# Designing an antibody against GDP-mannose pyrophosphatase

A lysine projects from a helix in the middle of this site on GDP-mannose pyrophosphatase, an enzyme from an Omnitrophica bacterium. Around it lie a polar loop and strands bearing aromatic and basic side chains. The binder is an antibody Fv with heavy and light chains. Every structure and every effect on binding described here comes from computation, with no experimental measurement behind it.

Target sequence: MKKRRVLKNIIKRRRIFNGRLIKLYSQRHRFPGGYIGDLEVVIHPGAVLIVPFLKRDKIILIRQYRPVINSYIWELPAGTLDKNESPAACAKRELIEETGYSADNYKRIGFIYPAPGYTTEKIFIFEARKLKKVEADKEEDEVIRPRVFYKKEIENLLKSGRIVDAKTICALRLARVI

Starting design: VH: EVQLVQSGAEVKKPGASVKVSCKASGYTFTSYFIYWVRQAPGQGLEWIGEIYPPKSVGNFNEKFKSRATLTVDTSTSTAYLELSSLRSEDTAVYYCARFKDEYYWGQGTLVTVSS VL: DIQMTQSPSSLSASVGDRVTITCKASQNVDIFVAWFQQKPGKAPKGLIRSGTELLSGVPSRFSGSGSGTDFTLTISSLQPEDFATYYCQQLDNTPLTFGQGTKVEIK

Predicted starting complex, target first:
Amino acid sequence: MKKRRVLKNIIKRRRIFNGRLIKLYSQRHRFPGGYIGDLEVVIHPGAVLIVPFLKRDKIILIRQYRPVINSYIWELPAGTLDKNESPAACAKRELIEETGYSADNYKRIGFIYPAPGYTTEKIFIFEARKLKKVEADKEEDEVIRPRVFYKKEIENLLKSGRIVDAKTICALRLARVI
Amino acid sequence: EVQLVQSGAEVKKPGASVKVSCKASGYTFTSYFIYWVRQAPGQGLEWIGEIYPPKSVGNFNEKFKSRATLTVDTSTSTAYLELSSLRSEDTAVYYCARFKDEYYWGQGTLVTVSS
Amino acid sequence: DIQMTQSPSSLSASVGDRVTITCKASQNVDIFVAWFQQKPGKAPKGLIRSGTELLSGVPSRFSGSGSGTDFTLTISSLQPEDFATYYCQQLDNTPLTFGQGTKVEIK
């Protein structure tokens, strides 16, 4: 079937650059119909994105500084999978680390490919519910700052162009926040 | 080399509590969840819960949530499972485990609950 | 809760045989299934992670396949040391759940 042939379709893969963030490869590939061509691929271990419901109508977002665009943007809590880390384990530790909350319920509601044209990155999307605060003295971090929003506020931020992170918009839609 | 070394076998009466330790070595203890799994004699494997050492945050199988406590001591790289209100059906081998990167299991701790 | 159902519950095979064990998840778990081997009186030992990846030190006669709901562990040429009970486990969501086990007996 096609999935078995997908593994055979990658003829050769050679690492071009091994950075801290970018693992870039040249890949020789047999396309459907037999054409053989080369493409560039960024290999990525995958990521999680969490939609944390403090209440039915209240969601936690983080204000994230992003050096690549030299700006703060609003995002849902997210993190990269460690090698062979399960998405569920990653979601739990990242929620704690980025917001100071844990949740009693995590549910995977889907996944997205943010840029399948050049990266293998797959982002698993979780809802988190029954939140409890687990860091009594969590101080604001100048790089990452959690904040609670009502669903209506999130809708307004989207309309005004103040939420621009693609994975966040996708997850808010999948979780029916918007 | 990564090792998870557990405390020795225990014999308890119904209604008592037991505390099983799991000492980790050979890796950065605070970077990995510790999982707890048990196996009754002749039976399969059953997940009890997990703990994230940096924040001492545990998640539990609902079956055990009211009776199980998971703790860590990061200064000694040791995780603990305490199970209270023991019953005869709690007789099992209790394992700690790590399920990220490579997978490691402790050697197991037999807990016997009998009158 | 995600139920993991293994088939068969036991089997007998000869040295050199190809052995196949299946595991079906009650809902989509993507690739997040592991396989473990357990010998009598011993702790489980990891074989496969992420559905298909061999863990360090595991002989190449072991292989895993599948994604979504249907997963397979294959031993291409059974060896005397391979008699054991085999478990699948999903790690996609909590509670983490195991299959009921498959006992492989060597004739």
């Amino acid at each position: 079937m096609k999935k078995r042939r997908v593994l055979k379709n990658i003829i050769k893969r050679r690492r071009i650059f091994n950075g801290r963030l970018i693992k870039l490869y040249s890949q020789r590939h047999r396309f459907p119909g037999g054409y053989i061509g080369d493409l560039e691929v960024v290999i990525h271990p995958g990521a999680v994105l969490i939609v944390p419901f403090l209440k039915r109508d209240k969601i936690i977002l983080i204000r994230q500084y992003r050096p690549v665009i030299n700006s703060y943007i609003w995002e849902l809590p997210a993190g990269t999978l460690d090698k062979n880390e399960s998405p569920a384990a990653c979601a739990k530790r990242e929620l704690i680390e980025e917001t100071g909350y844990s949740a009693d319920n995590y549910k995977r509601i889907g996944f997205i490919y943010p840029a399948p044209g050049y990266t293998t990155e797959k982002i698993f999307i979780f809802e988190a519910r029954k939140l409890k605060k687990v860091e009594a003295d969590k101080e604001e971090d100048e790089v990452i700052r959690p904040r609670v929003f009502y669903k209506k506020e999130i809708e307004n931020l989207l309309k005004s162009g103040r939420i621009v992170d693609a994975k966040t918009i996708c997850a808010l839609r999948l979780a029916r926040v918007i | 080399e990564v090792q998870l070394v557990q405390s020795g076998a225990e014999v308890k009466k119904p209604g008592a509590s037991v505390k099983v330790s799991c000492k980790a070595s050979g890796y950065t203890f605070t970077s990995y969840f510790i999982y707890w799994v048990r196996q009754a004699p002749g039976q399969g494997l059953e997940w009890i819960g997990e703990i994230y050492p940096p924040k001492s945050v545990g998640n539990f199988n609902e079956k055990f949530k009211s009776r199980a406590t998971l703790t860590v001591d990061t200064s000694t790289s040791t995780a603990y499972l305490e199970l209270s209100s023991l019953r005869s059906e709690d007789t099992a081998v209790y394992y700690c485990a790590r399920f990220k990167d490579e997978y490691y299991w402790g050697q197991g701790t037999l807990v016997t609950v009998s009158s | 809760d995600i139920q993991m159902t293994q088939s068969p519950s036991s089997l007998s095979a000869s040295v050199g045989d190809r052995v196949t064990i299946t595991c079906k998840a009650s809902q989509n778990v993507d690739i997040f299934v592991a396989w473990f081997q357990q010998k009598p009186g011993k702790a489980p030992k990891g074989l496969i992670r992420s559905g298909t990846e061999l863990l360090s030190g595991v002989p190449s006669r072991f292989s895993g396949s599948g994604s979504g709901t249907d997963f397979t562990l294959t031993i291409s040429s059974l060896q005397p040391e391979d008699f054991a009970t085999y478990y699948c486990q999903q790690l996609d969501n909590t509670p983490l759940t195991f299959g009921q086990g498959t006992k492989v007996e060597i004739k």

Residues are numbered sequentially along each chain, without an antibody numbering scheme. Binder residues are marked heavy or light. Each trial alters the reference, meaning the best design so far, and is compared with it.

## 1. Heavy E50K

What happens when heavy E50K reverses a charge in CDR-H2? The change is predicted to destabilize the complex severely. Heavy E50 rests against target K92 and forms a salt bridge with it. The variant has no reliable pose, but a lysine here would presumably turn that attraction into repulsion. The starting design remains the reference.

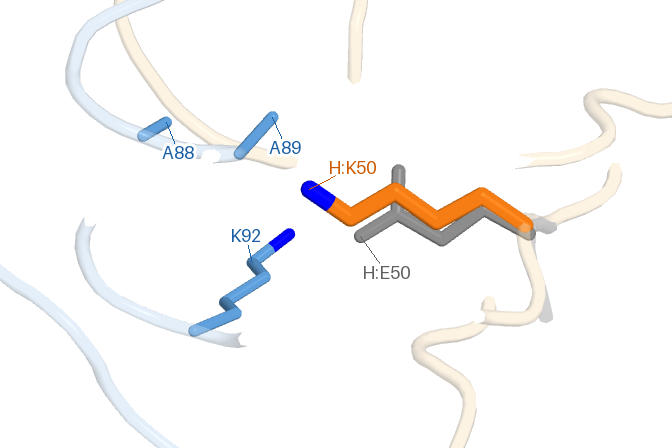
Heavy E50K is laid onto the earlier design's pose near target A88, A89 and K92, with the old side chain gray, the new one orange and the target's residues blue. Only one of the repeated predictions is pictured each time, with dashes for its possible hydrogen bonds; only those that persist from model to model count as bonds in the text.

## 2. Heavy Y35N and Y52L

Can two tyrosines give way to smaller residues, through heavy Y35N and Y52L? A large destabilization is predicted, and both are dropped. Heavy Y35 in CDR-H1 only grazes target A89, while heavy Y52 in CDR-H2 lies against target R93 and hydrogen-bonds to E97. Leucine cannot make that bond, but with two changes and no dependable pose, the cause stays open.

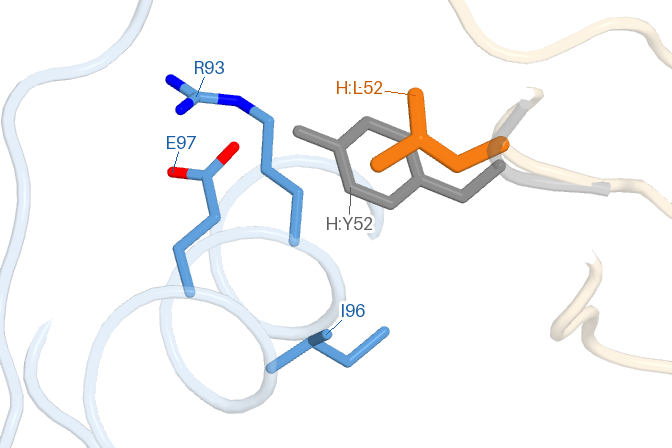
Heavy Y52L is overlaid on the earlier design's pose beside target R93, I96 and E97.

## 3. Heavy Y52K

How does heavy Y52K fare on its own? It is predicted to destabilize the complex greatly and is set aside. Lysine might in principle pair with target E97, but it gives up the flat ring and brings positive charge toward target R93. The variant cannot be placed with confidence, so the value of ring and hydroxyl together is an inference.

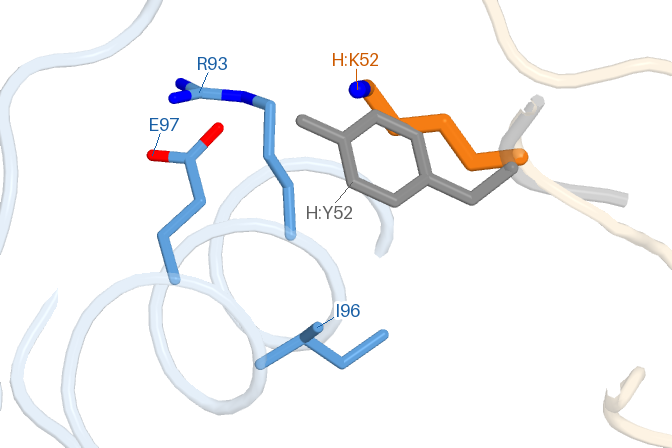
Heavy Y52K is shown with target R93, I96 and E97.

## 4. Light D30G and T94I

What do light D30G and T94I do together? The prediction is a far less stable complex, so the reference stands. Light D30 in CDR-L1 forms a salt bridge with target K122 and sits against F124, and light T94 in CDR-L3 touches target K92. Glycine removes a charge and isoleucine removes a hydroxyl. Either could matter, and no trustworthy pose emerges.

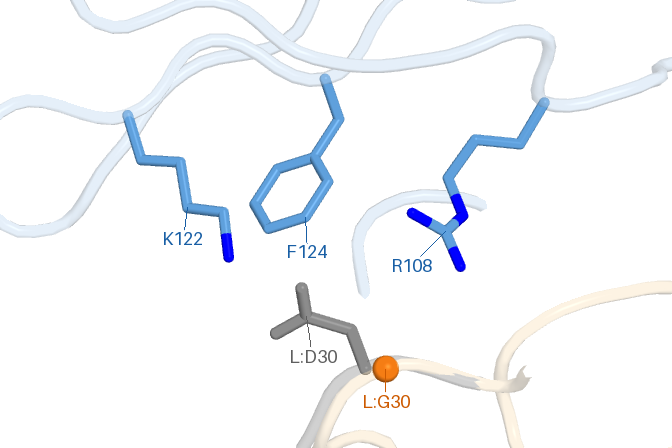
Light D30G is placed on the earlier design's pose near target R108, K122 and F124.

## 5. Heavy K100L

Does heavy K100L suit CDR-H3? It is predicted to destabilize the complex sharply and is not kept. Heavy K100 lies along target D82 and E85, forming a salt bridge with D82, although the like charge of target R93 is close. The variant's pose is uncertain, but leucine probably costs more by abandoning the acids than it saves by easing repulsion.

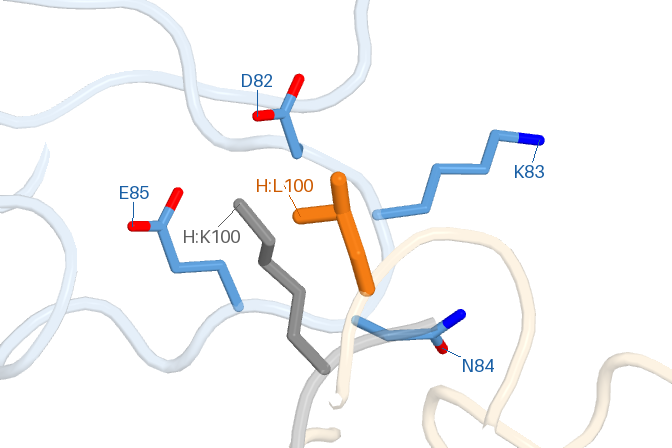
Heavy K100L appears with target D82, K83, N84 and E85.

## 6. Heavy Y52Q and light F32Y

What follows from pairing heavy Y52Q with light F32Y? Together they are predicted to destabilize the complex heavily, and neither goes forward. Glutamine can hydrogen-bond but has no ring to lay against target R93. Light F32 in CDR-L1 meets target P87 and F124, a nonpolar patch where an added hydroxyl may fit poorly. No convincing pose results, and the two effects cannot be separated.

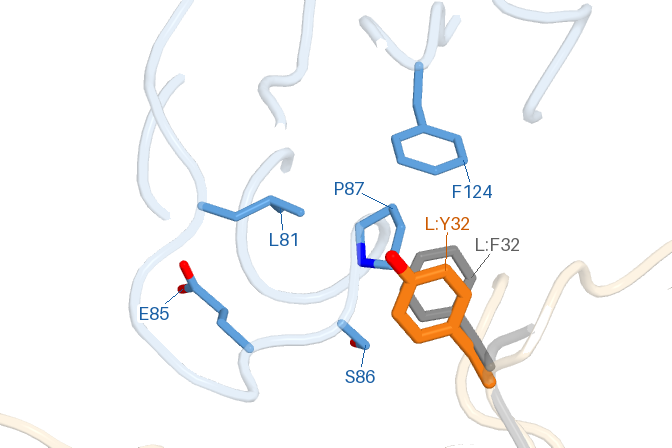
Light F32Y is shown among target L81, E85, S86, P87 and F124.

## 7. Light D30I

Is there a place for a hydrophobic residue, as in light D30I? The complex is predicted to be much less stable, leaving the reference unchanged. Isoleucine might suit the ring of target F124, but it cannot form the salt bridge with K122. Although the variant lacks a reliable pose, this single change suggests that the charge matters.

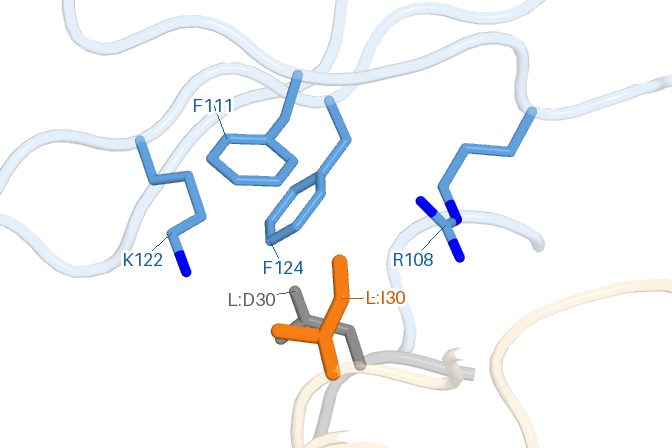
Light D30I is drawn with target R108, F111, K122 and F124.

## 8. Heavy D101N

What comes of trading an acid for its amide with heavy D101N? This is predicted to stabilize the complex, and the variant becomes the reference. Both side chains in CDR-H3 only brush target K83 and N84, while heavy Y52 gains contact with target I96. The local contacts do not explain the gain, though a neutral residue may sit more easily near a loop carrying two acids.

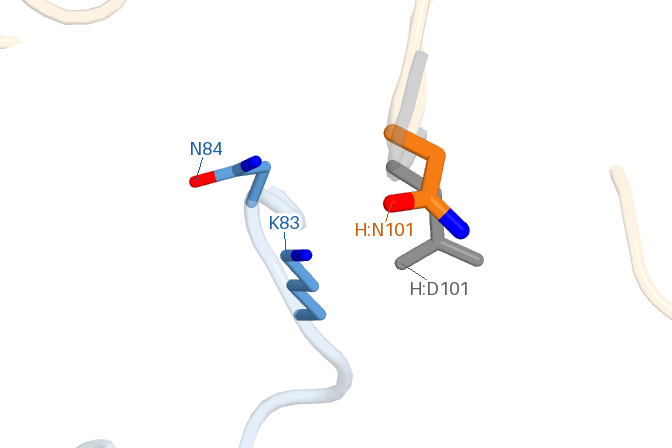
Heavy D101N is shown beside target K83 and N84.

## 9. Light D92M

How does the complex respond to light D92M in CDR-L3? A large stabilization is predicted, making this the new reference. The aspartate forms a salt bridge with target R108. Methionine gives that up but nestles against target P87, R108 and F124, and its backbone hydrogen-bonds to that of A88.

Elsewhere, light F32 reaches target L81, light E53 bonds to target N84, and heavy N59 bonds to the backbone of target A103. A flexible nonpolar side chain seems to serve this patch better than a charge pair, which must pay for shedding water.

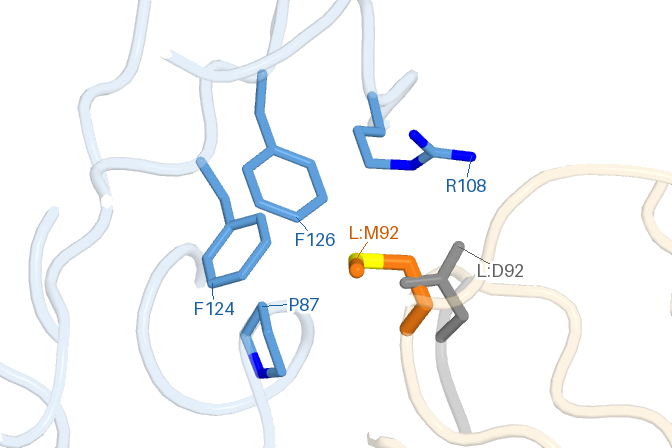
Light D92M is shown with target P87, R108, F124 and F126.

## 10. Heavy Y52L and light L91I

What is the effect of heavy Y52L alongside light L91I? The pair is predicted to destabilize the complex markedly and is discarded. Heavy Y52 now touches target R93 and I96 while bonding to E97. Light L91 in CDR-L3 rests on target S86 and makes a backbone hydrogen bond to it, which isoleucine's branch near the backbone might disturb. The pose is unresolved, and light L91I cannot be judged separately, since every variant lacking heavy Y52 fares badly.

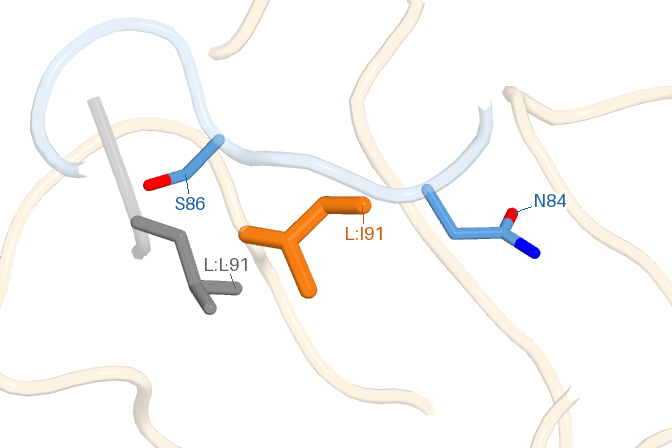
Light L91I appears next to target N84 and S86.

## 11. Light T94S

Does removing one methyl group with light T94S matter? It is predicted to stabilize the complex and is carried forward. In the reference, threonine only skims target A88 and K92, whereas serine hydrogen-bonds to K92, perhaps because its hydroxyl turns more freely. Neighboring light N93 gains contact with target F126 and a bond to the backbone of Y106, although light S50 and L91 lose their bonds to target N84 and S86, respectively.

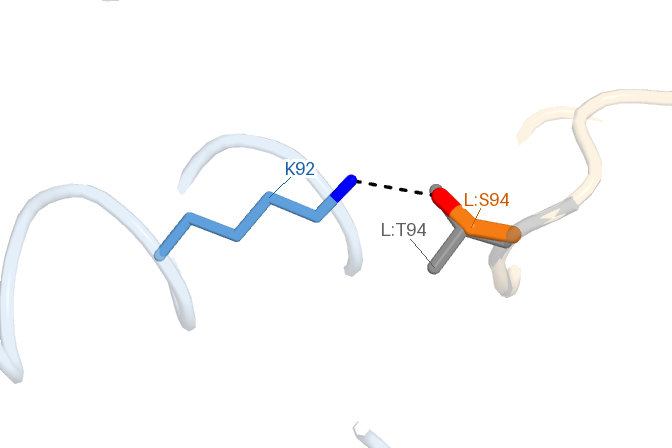
Light T94S is shown with target K92.

## 12. Light F32I

Can an aliphatic side chain stand in for a ring, as in light F32I? A steep loss of complex stability is predicted, so phenylalanine stays. The ring spans target L81, P87 and F124, while isoleucine reaches only S86 and P87. Light M92 also loses its backbone bond to target A88. The patch appears to need the ring's breadth as well as its nonpolar character.

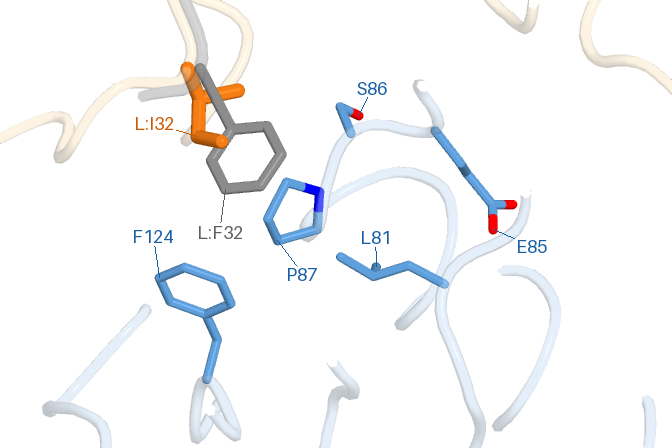
Light F32I is drawn among target L81, E85, S86, P87 and F124.

## 13. Light D30Q

What about the polar, uncharged replacement light D30Q? It is predicted to destabilize the complex substantially and is not adopted. Glutamine still touches target F124, but its link to K122 is a hydrogen bond in place of a salt bridge. Light N93 also loses its contacts with target Y106 and F126. Glycine, isoleucine and glutamine all remove the negative charge, the likeliest common cause of their results.

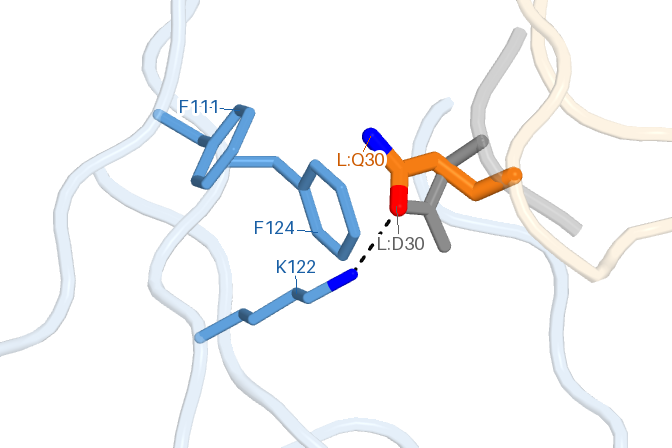
Light D30Q is shown with target F111, K122 and F124.

## 14. Heavy P54A

What does heavy P54A do in CDR-H2? The predicted stability of the complex is essentially unchanged, and the reference is retained. Neither proline nor alanine keeps steady contact with the target. Adjacent heavy K55 gains contact with target E135, to no evident benefit.

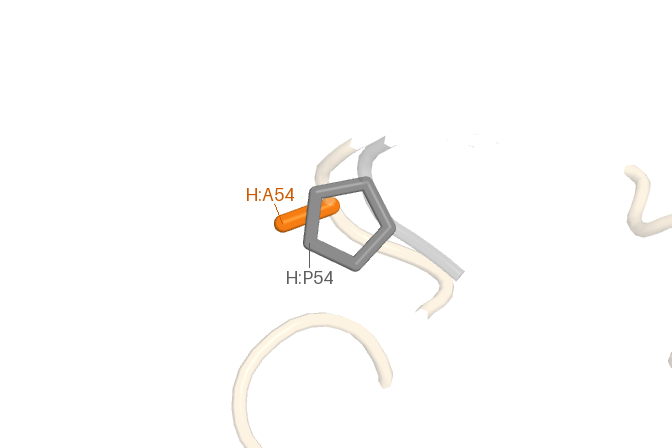
Heavy P54A is shown with no target residue near enough to draw.

## 15. Light R49L and G51A

Where do light R49L and G51A lead? Jointly they are predicted to stabilize the complex, and both enter the reference. Light R49, a framework residue, touches and hydrogen-bonds to target N84, and leucine keeps only the touch. Light position 51 in CDR-L2 makes no lasting target contact with either residue.

Farther away, heavy K100 gains a salt bridge with target E85, while heavy K65 loses one with target D104. Removing a positive charge near target K83 may help, as may stiffening CDR-L2, but neither change is tested alone.

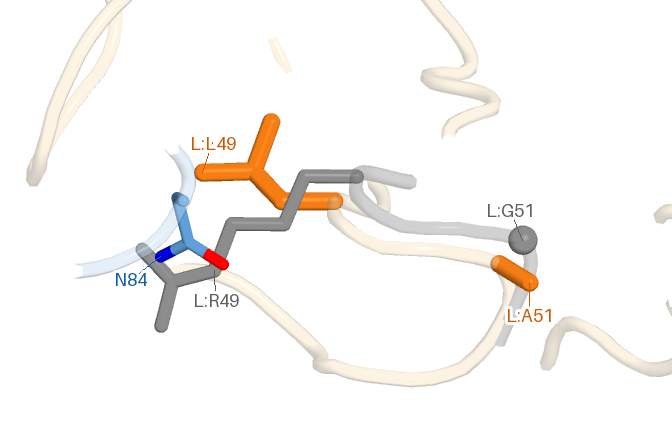
Light R49L and G51A are shown with target N84.

## 16. Heavy K100R and Y103W

How do the bulkier residues of heavy K100R and Y103W fare in CDR-H3? They are predicted to destabilize the complex, so neither is kept. Arginine preserves the salt bridges with target D82 and E85 and remains near R93. Heavy Y103 lies against target N84 and hydrogen-bonds to its backbone, whereas tryptophan makes no steady contact. That loss is the more visible explanation, though arginine could contribute.

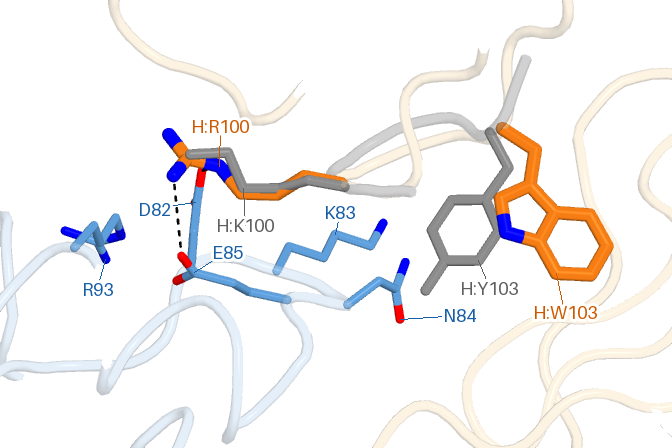
Heavy K100R and Y103W are shown with target D82, K83, N84, E85 and R93.

## The resulting design

The best design comes from trial 15 and carries heavy D101N with light R49L, G51A, D92M and T94S. It is predicted to form a far more stable complex than the starting design, and its interface is modelled with confidence.

Final design: VH: EVQLVQSGAEVKKPGASVKVSCKASGYTFTSYFIYWVRQAPGQGLEWIGEIYPPKSVGNFNEKFKSRATLTVDTSTSTAYLELSSLRSEDTAVYYCARFKNEYYWGQGTLVTVSS VL: DIQMTQSPSSLSASVGDRVTITCKASQNVDIFVAWFQQKPGKAPKGLILSATELLSGVPSRFSGSGSGTDFTLTISSLQPEDFATYYCQQLMNSPLTFGQGTKVEIK

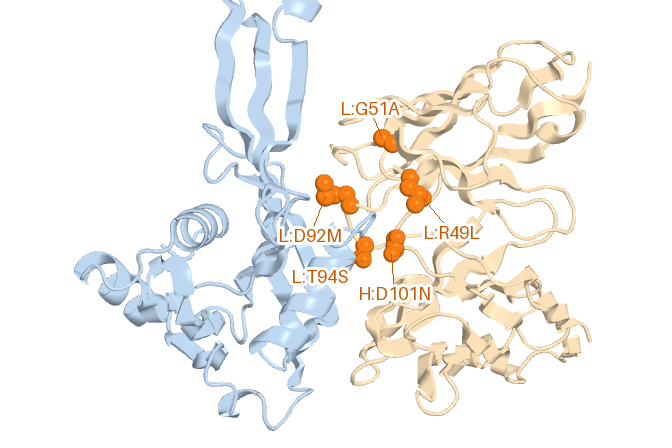
The whole final complex is shown with the target pale blue, the binder pale orange and the side chains that differ from the start as orange spheres.

## What this target wants

The predictions favor three charge pairings: an acid at heavy 50 for target K92, an acid at light 30 for target K122, and lysine at heavy 100 for target D82 and E85. Target K92 also welcomes a small hydroxyl at light 94.

Around target P87 and F124, they favor broad nonpolar contact from phenylalanine at light 32 and methionine at light 92, even at the price of a salt bridge with target R108. Tyrosine at heavy 52 covers target R93 and I96 while bonding to E97. Near target K83 and N84, neutral asparagine is preferred to aspartate at heavy 101. Tyrosine at heavy 103, leucine at light 49 and alanine at light 51 have support only from paired changes.

The predictions argue against reversing or neutralizing any of the three charge pairings, and against giving up the rings at heavy 52 and light 32.